# Mutating a nanobody against a HEPN AbiU2-like protein

The target, a HEPN AbiU2-like domain-containing protein from Pseudomonadota: MAKLDEEIRKEREVVVAKQYSGIYPVYEAFYIQSIIYAAERSEGAFERFDDAVASSKVPALTFATVQEALTHAGALSRFFWPVKKDNQLTAARGERLRDAFGLEDTSPLKWRKLRNAFEHFDEDLDRFLLEDRVGYFFPSPRVDDHSMADDTIGNIFKLVDPTHGICVLLGAKFEFIPIRAEVKRILSRALQMDDQGGRL

The starting nanobody: EVQLVESGGGLVQAGGSLRLSCAASGFTFSKYIMGWYRQAPGKQRVVVASIVSDGTANYPDSVKGRFTISRDNAKNTVYLQMNSLKPEDTAVYYCAKIDYDEGLPSKHWGQGTQVTVSS

Predicted structure:
Amino acid sequence: MAKLDEEIRKEREVVVAKQYSGIYPVYEAFYIQSIIYAAERSEGAFERFDDAVASSKVPALTFATVQEALTHAGALSRFFWPVKKDNQLTAARGERLRDAFGLEDTSPLKWRKLRNAFEHFDEDLDRFLLEDRVGYFFPSPRVDDHSMADDTIGNIFKLVDPTHGICVLLGAKFEFIPIRAEVKRILSRALQMDDQGGRL
Amino acid sequence: EVQLVESGGGLVQAGGSLRLSCAASGFTFSKYIMGWYRQAPGKQRVVVASIVSDGTANYPDSVKGRFTISRDNAKNTVYLQMNSLKPEDTAVYYCAKIDYDEGLPSKHWGQGTQVTVSS
């Protein structure tokens, strides 16, 4: 990576943020391609989840596909709702992309837990096991009704409920039906932008 | 001031169809993801359809292929077409305005409409 002088880098950040709304026009295609990649990987994983459910694959594989899909949805989210909101370039880029894709603050991709839960599993597992829980722990992934995760006697590590469109990770429930709908919309829009010359 | 008023529920025999409607007011309807949820006695309220502003929809496996959500942004109305109904579809059906503002999920609910499917 080329090392720029910090003052020059910060000056360029201000110019791009203020004068170009976060993205130089000639670089729009890089963001479009990156969004396609993340959205395609998310929807592709959801499609493999559909196949795993239809083919009655083992629970571990079935859960792994929805976990992969949500992880990619979280990566996709960061293009529109960056983690480092206090950086004016990053904030402007997020807003520019949200405007181009017609995304509002009501989007399921804005959900902070979606962006974070699958990247901090080790720490979340530590905290989960420290809670004052009773009964058995079920460490193997399950395909079952999500209400199993509400049982105070059986502590669910990983569960997916295809019937109701719910993924459970360490007691937290992720309704993935709205998330997948948004991923599909973003992918469709990004593919249109790509077909029309790679412009936002 | 947000109001969601569901209608179209009733009693129907298995294999039949119903169309639910939800009239929305008090917010900019076209900006929000809308959903249909249902709650069977003693169970949690769960999603059966979600629709984003441009009409893109998604469904859980339990209703995929049988239920179709749609919206008319000019009329501030969301619909749920339910075909091939089964007794396990019996529930109170709720229209929902879905919001992730502040990065946390929240929902505003209607009063619900009862759907009863007899075998």
């Amino acid at each position: 990576m080329a090392k720029l002088d910090e003052e020059i880098r910060k000056e360029r950040e201000v110019v791009v943020a203020k004068q170009y709304s976060g993205i130089y026009p000639v670089y729009e295609a890089f963001y479009i391609q990156s969004i396609i990649y993340a959205a395609e990987r998310s929807e592709g994983a959801f499609e493999r989840f559909d196949d795993a459910v239809a083919s009655s694959k083992v629970p571990a594989l079935t859960f792994a596909t929805v976990q992969e899909a949500l992880t990619h949805a979280g990566a996709l989210s960061r293009f529109f709702w960056p983690v480092k909101k206090d950086n004016q370039l990053t904030a402007a880029r997020g807003e520019r992309l949200r405007d181009a894709f017609g995304l509002e603050d009501t989007s399921p991709l804005k959900w902070r837990k979606l962006r974070n839960a699958f990247e901090h599993f080790d720490e979340d597992l530590d905290r989960f096991l420290l809670e004052d829980r009773v009964g058995y722990f079920f460490p193997s992934p399950r395909v079952d009704d999500h209400s199993m995760a509400d049982d105070t006697i059986g502590n669910i590590f990983k569960l997916v409920d295809p019937t109701h469109g719910i993924c459970v990770l360490l007691g937290a429930k992720f309704e993935f039906i709205p998330i997948r709908a948004e991923v599909k919309r973003i992918l469709s829009r990004a593919l249109q932008m790509d077909d029309q010359g790679g412009r936002l | 001031e947000v109001q969601l008023v569901e209608s179209g529920g009733g009693l129907v025999q298995a294999g039949g169809s119903l169309r639910l409607s939800c009239a929305a007011s008090g917010f900019t309807f076209s900006k929000y993801i809308m959903g249909w949820y249902r709650q069977a006695p003693g169970k949690q309220r769960v999603v059966v359809a979600s629709i984003v502003s441009d009409g893109t929809a998604n469904y859980p496996d339990s209703v995929k292929g049988r239920f179709t959500i749609s919206r008319d942004n000019a009329k501030n109305t969301v619909y749920l077409q339910m075909n091939s109904l089964k007794p396990e579809d019996t529930a109170v059906y709720y229209c929902a305005k879905i919001d992730y503002d502040e990065g946390l999920p929240s929902k505003h609910w209607g009063q619900g409409t009862q759907v009863t499917v007899s075998s």

The site combined a target loop, E104 to W111, with helical residues including R112 and the stretch from I177 to R185. The nanobody's first and third binding loops, CDR1 and CDR3, met the target loop, while CDR2 lay along that helical stretch. Its framework reached target residues such as H164 and E175.

Both chains are numbered sequentially, without an antibody numbering scheme, and every mutation was in the nanobody. All structures and binding changes were computed predictions, not lab measurements.

## Round 1: Y32W

Y32 in CDR1 rested against the target's T106. With tryptophan in its place, the modelled interaction got much weaker, and the nanobody could not be placed reliably. The larger ring may have been too bulky beside the target loop. The mutation was dropped.

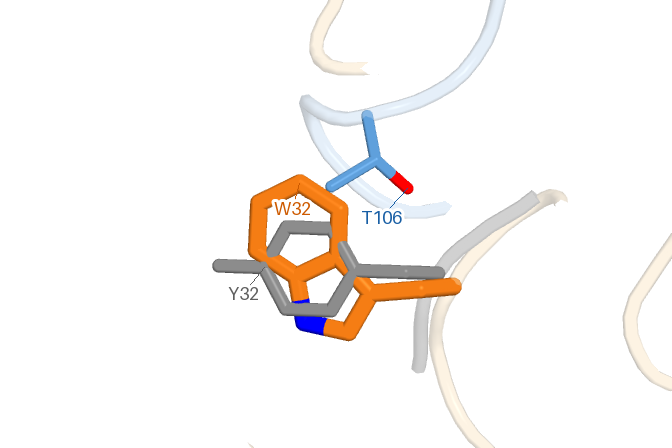
Y32W and target T106, with the old side chain in gray, the new one in orange and the target in blue. Only one of the repeated predictions is pictured each time, with dashes for its possible hydrogen bonds; only those that persist from model to model count as bonds in the text.

## Round 2: Y100N

Asparagine replaced Y100 in CDR3, which lay against the target's T106, S107, P108 and W111. Predicted affinity stayed about the same, and the start remained the best design so far.

N100 still touched target T106 and hydrogen-bonded to the backbone of S107 and K110. Elsewhere, binder T56 and A57 gained contacts with target K184, while binder D101 lost its bonds to target D105 and K110. These gains and losses may have cancelled out.

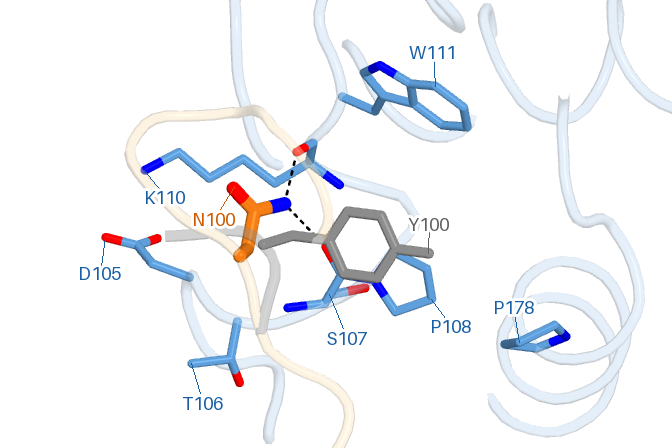
Y100N among target residues including T106, S107, P108, K110 and W111.

## Round 3: Y100F

Phenylalanine kept the ring that lay against the target loop and removed only its hydroxyl. Predicted affinity decreased, so tyrosine stayed. No trustworthy pose emerged, but since asparagine had been tolerated, a polar group may have mattered more here than the ring alone.

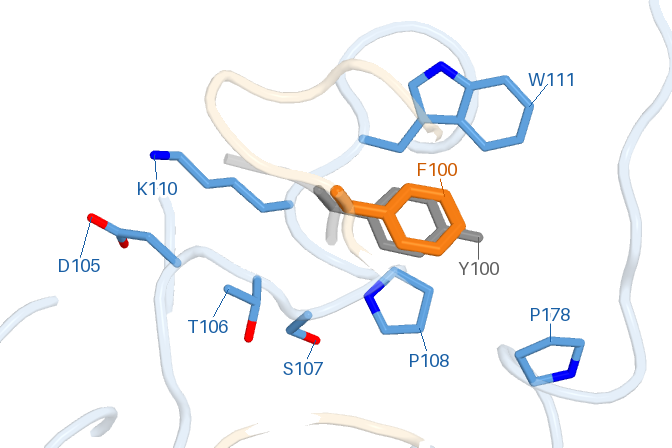
Y100F beside the target loop from D105 to W111, along with target P178.

## Round 4: K31D

This mutation reversed the charge of K31 in CDR1, which touched the target's E104 and hydrogen-bonded through its backbone to T106. The modelled interaction became far weaker, and lysine was kept. The pose was uncertain, though repulsion was a plausible cause, as aspartate would have added negative charge near the target's acidic E104 and D105.

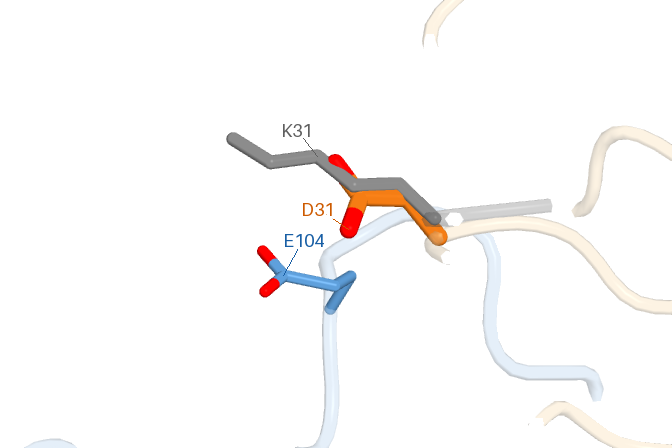
K31D with target E104.

## Round 5: E102Y and K107Y

Two charged CDR3 residues became tyrosines. E102 had used its backbone to hydrogen-bond to the target's R112, and K107 had formed a salt bridge with the target's E175. Predicted affinity increased greatly, making this the best design so far, and both mutations were carried forward.

Y107 hydrogen-bonded to target E175, while Y102 only grazed R112. Binder Y37 also settled against target E175, and binder D99 against target T106. A closer overall fit may have outweighed the lost salt bridge, but neither mutation was tried alone, so the credit belonged to the pair.

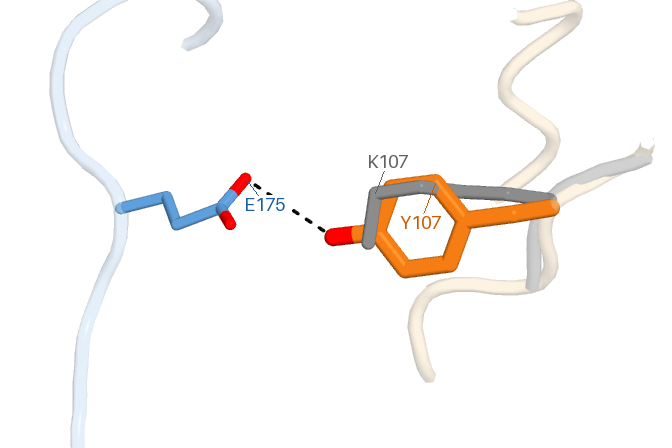
K107Y with target E175.

## Round 6: G103D

G103 in CDR3 shared a backbone hydrogen bond with the target's R112. Changing it to aspartate made the modelled interaction weaker, and glycine stayed.

D103 formed a salt bridge with target R112 and a backbone hydrogen bond to W111. However, binder K31 and Y100 lost their backbone bonds to target T106, as did binder D101 to target D105. Glycine can adopt backbone angles that other residues resist, and it may have let the whole loop sit properly.

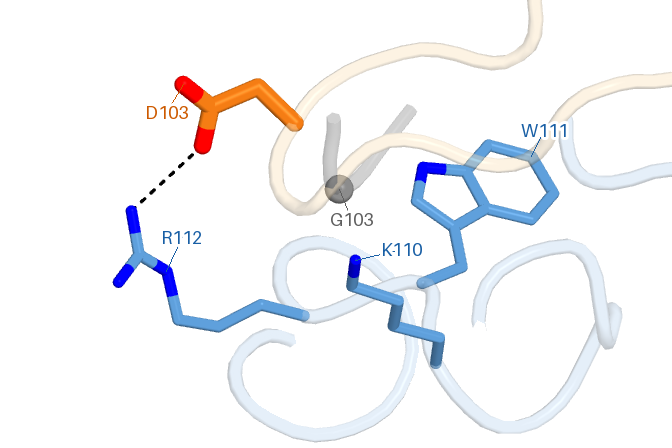
G103D with target K110, W111 and R112.

## Round 7: D101P

Proline replaced D101 in CDR3, which made backbone hydrogen bonds to the target's D105 and K110 and a salt bridge with that lysine. Predicted affinity decreased sharply, and the mutation was discarded.

There was no dependable pose to inspect. Proline lacks both a charge and a backbone amide hydrogen, and it restricts the chain's shape, so it probably could not support the same bonds.

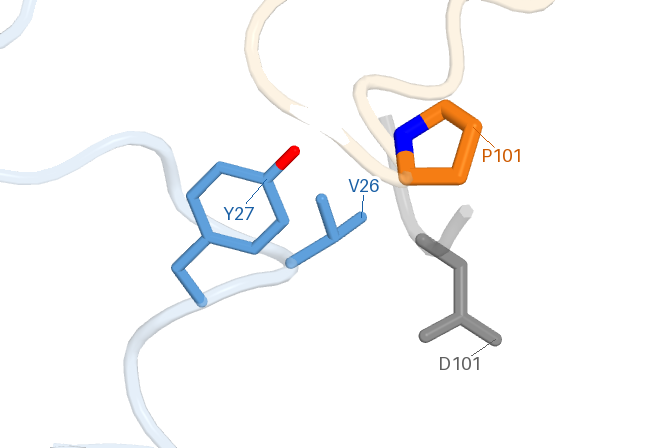
D101P with target V26 and Y27, the earlier binder overlaid on the new pose.

## Round 8: D99F and Y100G

These CDR3 mutations added a ring at one position and removed it from the next. D99 had touched the target's T106, while Y100 shared a backbone bond with that threonine and lay across target S107, P108 and W111. The modelled interaction got much weaker, and neither mutation was kept.

The nanobody's placement was unclear. Losing the tyrosine's packing, loosening the loop or crowding it with phenylalanine could each have contributed.

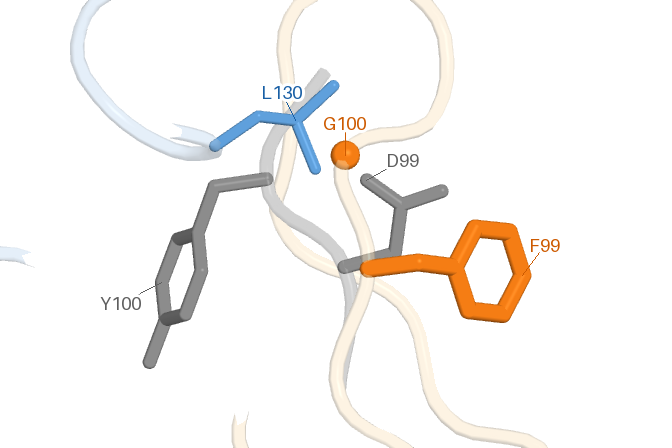
D99F and Y100G with target L130, the earlier binder overlaid on the new pose.

## Round 9: Y100F and G103D

Two earlier CDR3 mutations were combined, altering the tyrosine on the target loop and the glycine bonded to target R112. A large decrease in predicted affinity followed, leaving the best design so far unchanged.

F100 kept its backbone bond to target T106 and touched S107, P108, W111 and P178. D103 again paired with target R112, and again the backbone bonds from binder K31 and D101 to target T106 and D105 disappeared. Each mutation had been unfavorable separately, and their costs seemed to accumulate.

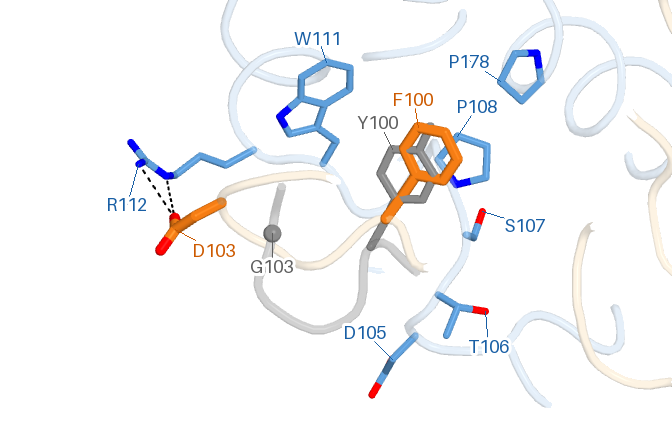
Y100F and G103D with target residues including T106, P108, W111, R112 and P178.

## Round 10: S53P

In CDR2, S53 hydrogen-bonded to the target's R185. With proline there, the modelled interaction got stronger, and S53P joined the best design so far.

P53 rested against the same arginine without the hydrogen bond. Its rigid ring may have held CDR2 in a shape that suited the helix, while offering a nonpolar surface to the arginine's long side chain.

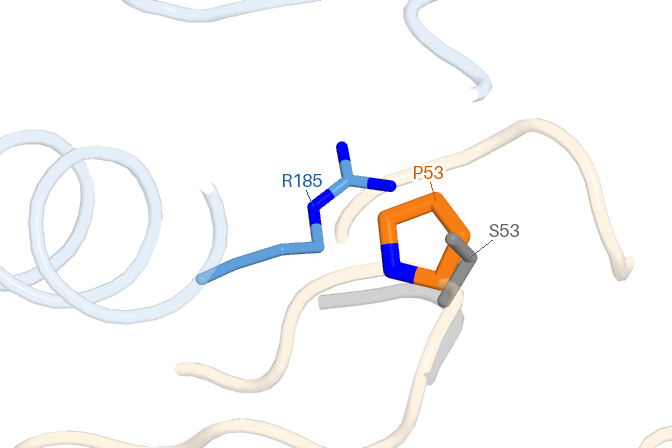
S53P with target R185.

## Round 11: I33M and P105L

I33 in CDR1 touched the target's P108, and P105 in CDR3 leaned on the target's W111. Both were exchanged for more flexible hydrophobic residues. Predicted affinity decreased steeply, and the pair was dropped.

No reliable pose was found, and the two effects could not be separated. One or both contacts may have depended on side-chain shape as well as hydrophobicity.

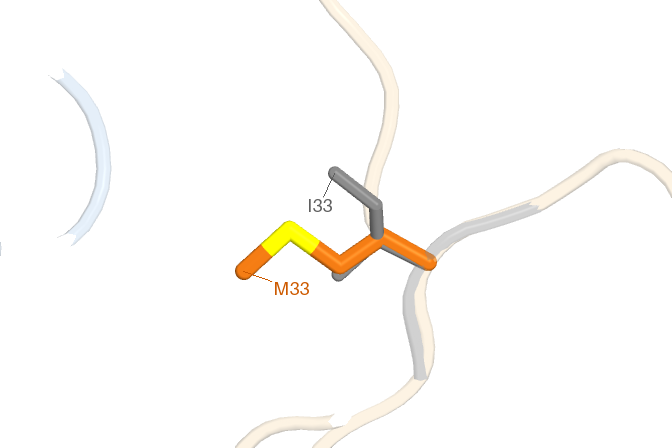
I33M, with the earlier binder overlaid on the new pose.

## Round 12: N58D

N58 in CDR2 sat against the target's I177, R180 and A181 and hydrogen-bonded to the I177 backbone. Aspartate brought a negative charge in nearly the same shape. Predicted affinity increased, and the mutation was carried forward.

D58 gave up the hydrogen bond but kept the packing and formed a salt bridge with target K184. The backbone of binder A57 also bonded to that lysine. A small acid probably suited this basic face of the helix because it added attraction without bulk.

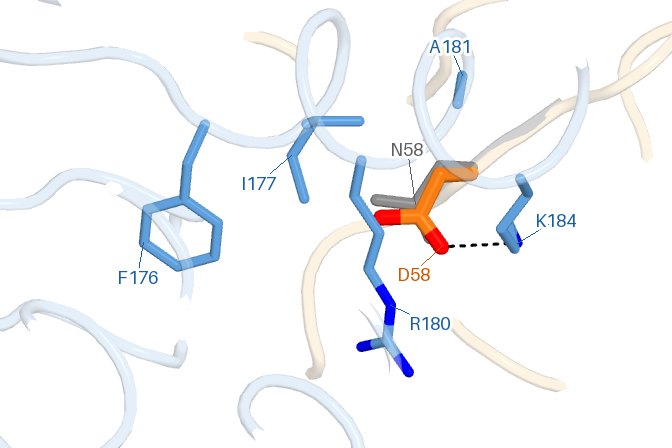
N58D with target F176, I177, R180, A181 and K184.

## Round 13: T56Y and D99K

Tyrosine replaced T56 in CDR2, which touched the target's K184 and R185, and lysine replaced D99 in CDR3, beside target T106. Together they made the modelled interaction far weaker, so neither stayed.

Y56 kept the helix contacts and added a hydrogen bond to target S188, while K99 only brushed target D105. Binder K31 gained a salt bridge with target E104, and binder Y102 reached target W81. Yet binder Y100 and D101 lost their backbone bonds to target T106 and D105, and binder D58 lost its packing against target K184. Those losses may have outweighed the gains, though either mutation could have been responsible.

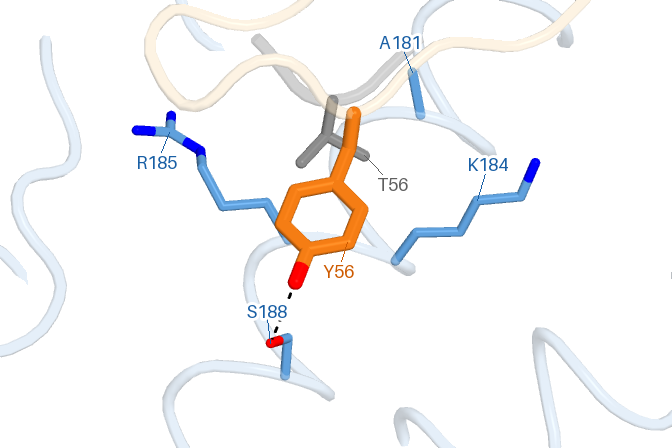
T56Y with target A181, K184, R185 and S188.

## Round 14: V52Q and I98Q

Two hydrophobic residues became glutamine. V52 in CDR2 had nestled against the target's A181, E182 and R185, whereas I98 in CDR3 hardly reached target T106. Predicted affinity decreased greatly, and both mutations were discarded.

With no credible pose, the cause remained open. A longer, polar residue may have fitted the helix poorly, or the isoleucine may have been supporting CDR3's shape.

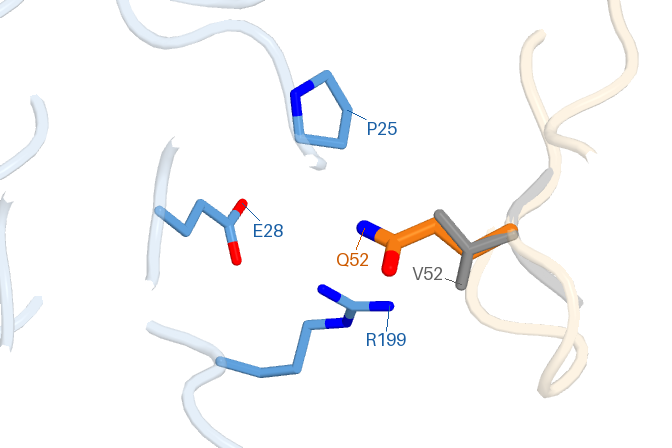
V52Q with target P25, E28 and R199, the earlier binder overlaid on the new pose.

## Round 15: S50Y

S50 in CDR2 was tucked against the target's I177 and P178. When it became tyrosine, the modelled interaction got much weaker, so serine stayed. The resulting pose was unreliable, but a space that suited serine probably had little room for an aromatic ring.

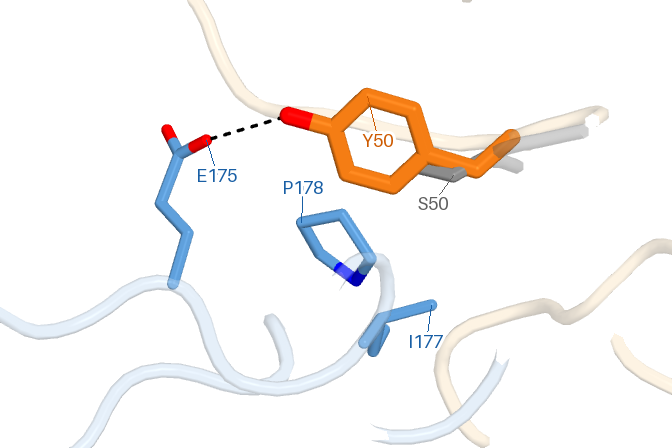
S50Y with target E175, I177 and P178.

## Round 16: D58F and L104D

Phenylalanine replaced D58 in CDR2, which lay along the target helix and paired with its K184. Aspartate replaced L104 in CDR3, which only skimmed the target's W111. Predicted affinity decreased by a wide margin, and the pair was dropped.

F58 touched target R180, A181 and K184 but could not form the salt bridge, and binder A57 lost its bond to that lysine. New salt bridges joined binder D104 to target K113 and binder K31 to target E104, although K31 lost its backbone bond to target T106. The disruption around K184 was a likely cost, but L104D could also have contributed.

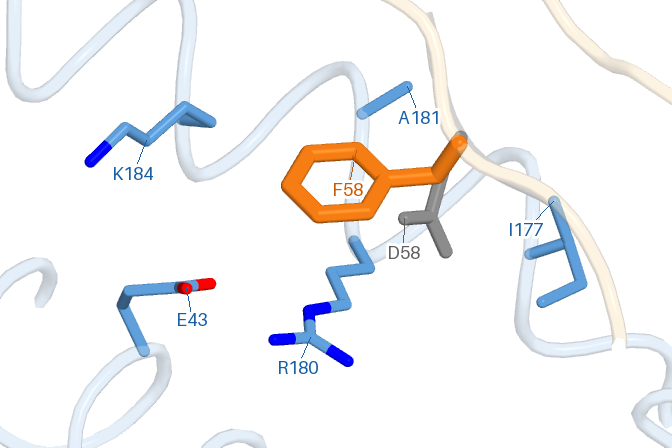
D58F with target E43, I177, R180, A181 and K184.

## Round 17: D58Y

Binder D58, the partner of target K184, was now changed on its own to tyrosine. The modelled interaction became far weaker, and aspartate was retained. No pose could be trusted, but the result fitted a preference for a compact, negative side chain over a large neutral ring.

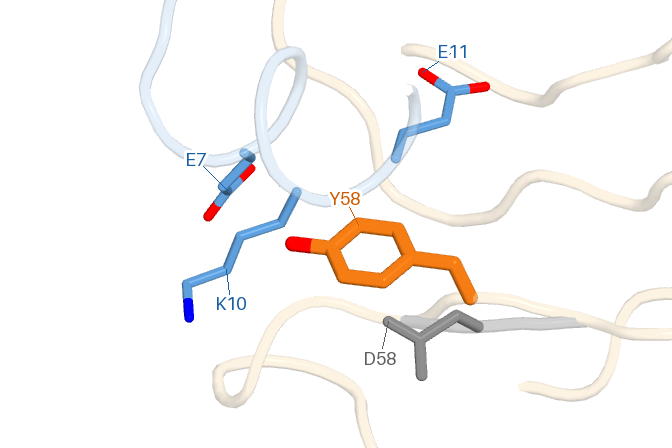
D58Y with target E7, K10 and E11, the earlier binder overlaid on the new pose.

## The final design

The best design overall came from round 12 and carried S53P, N58D, E102Y and K107Y. Its predicted affinity was far higher than the start's, and its interface was modelled with confidence.

Its sequence: EVQLVESGGGLVQAGGSLRLSCAASGFTFSKYIMGWYRQAPGKQRVVVASIVPDGTADYPDSVKGRFTISRDNAKNTVYLQMNSLKPEDTAVYYCAKIDYDYGLPSYHWGQGTQVTVSS

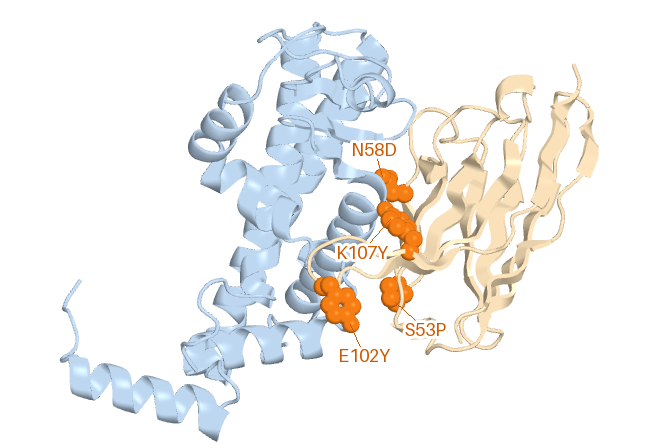
The final complex, with the target in pale blue, the binder in pale orange and side chains that differ from the start as orange spheres.

## What this target wants from a binder

Along the target helix from I177 to R185, the predictions favored compact CDR2 side chains: a small S50, nonpolar V52 and P53, and an acidic D58 facing target K184.

Across the target loop and R112, they favored preserving the backbone hydrogen bonds of binder K31, Y100, D101 and G103. That meant lysine over aspartate at 31, tyrosine or the similarly rated asparagine at 100, aspartate at 101 and glycine at 103. Binder I33 and P105 supplied nonpolar packing, and tyrosines at 102 and 107 were favored as a pair. Framework residues such as Y37, Q44, V47 and P60 also carried the interface but were never varied.

The predictions argued against large rings at binder positions 50 and 58, tryptophan at 32, phenylalanine at 100 and proline at 101. They also disfavored variants that gained a salt bridge while giving up backbone bonds to the target loop.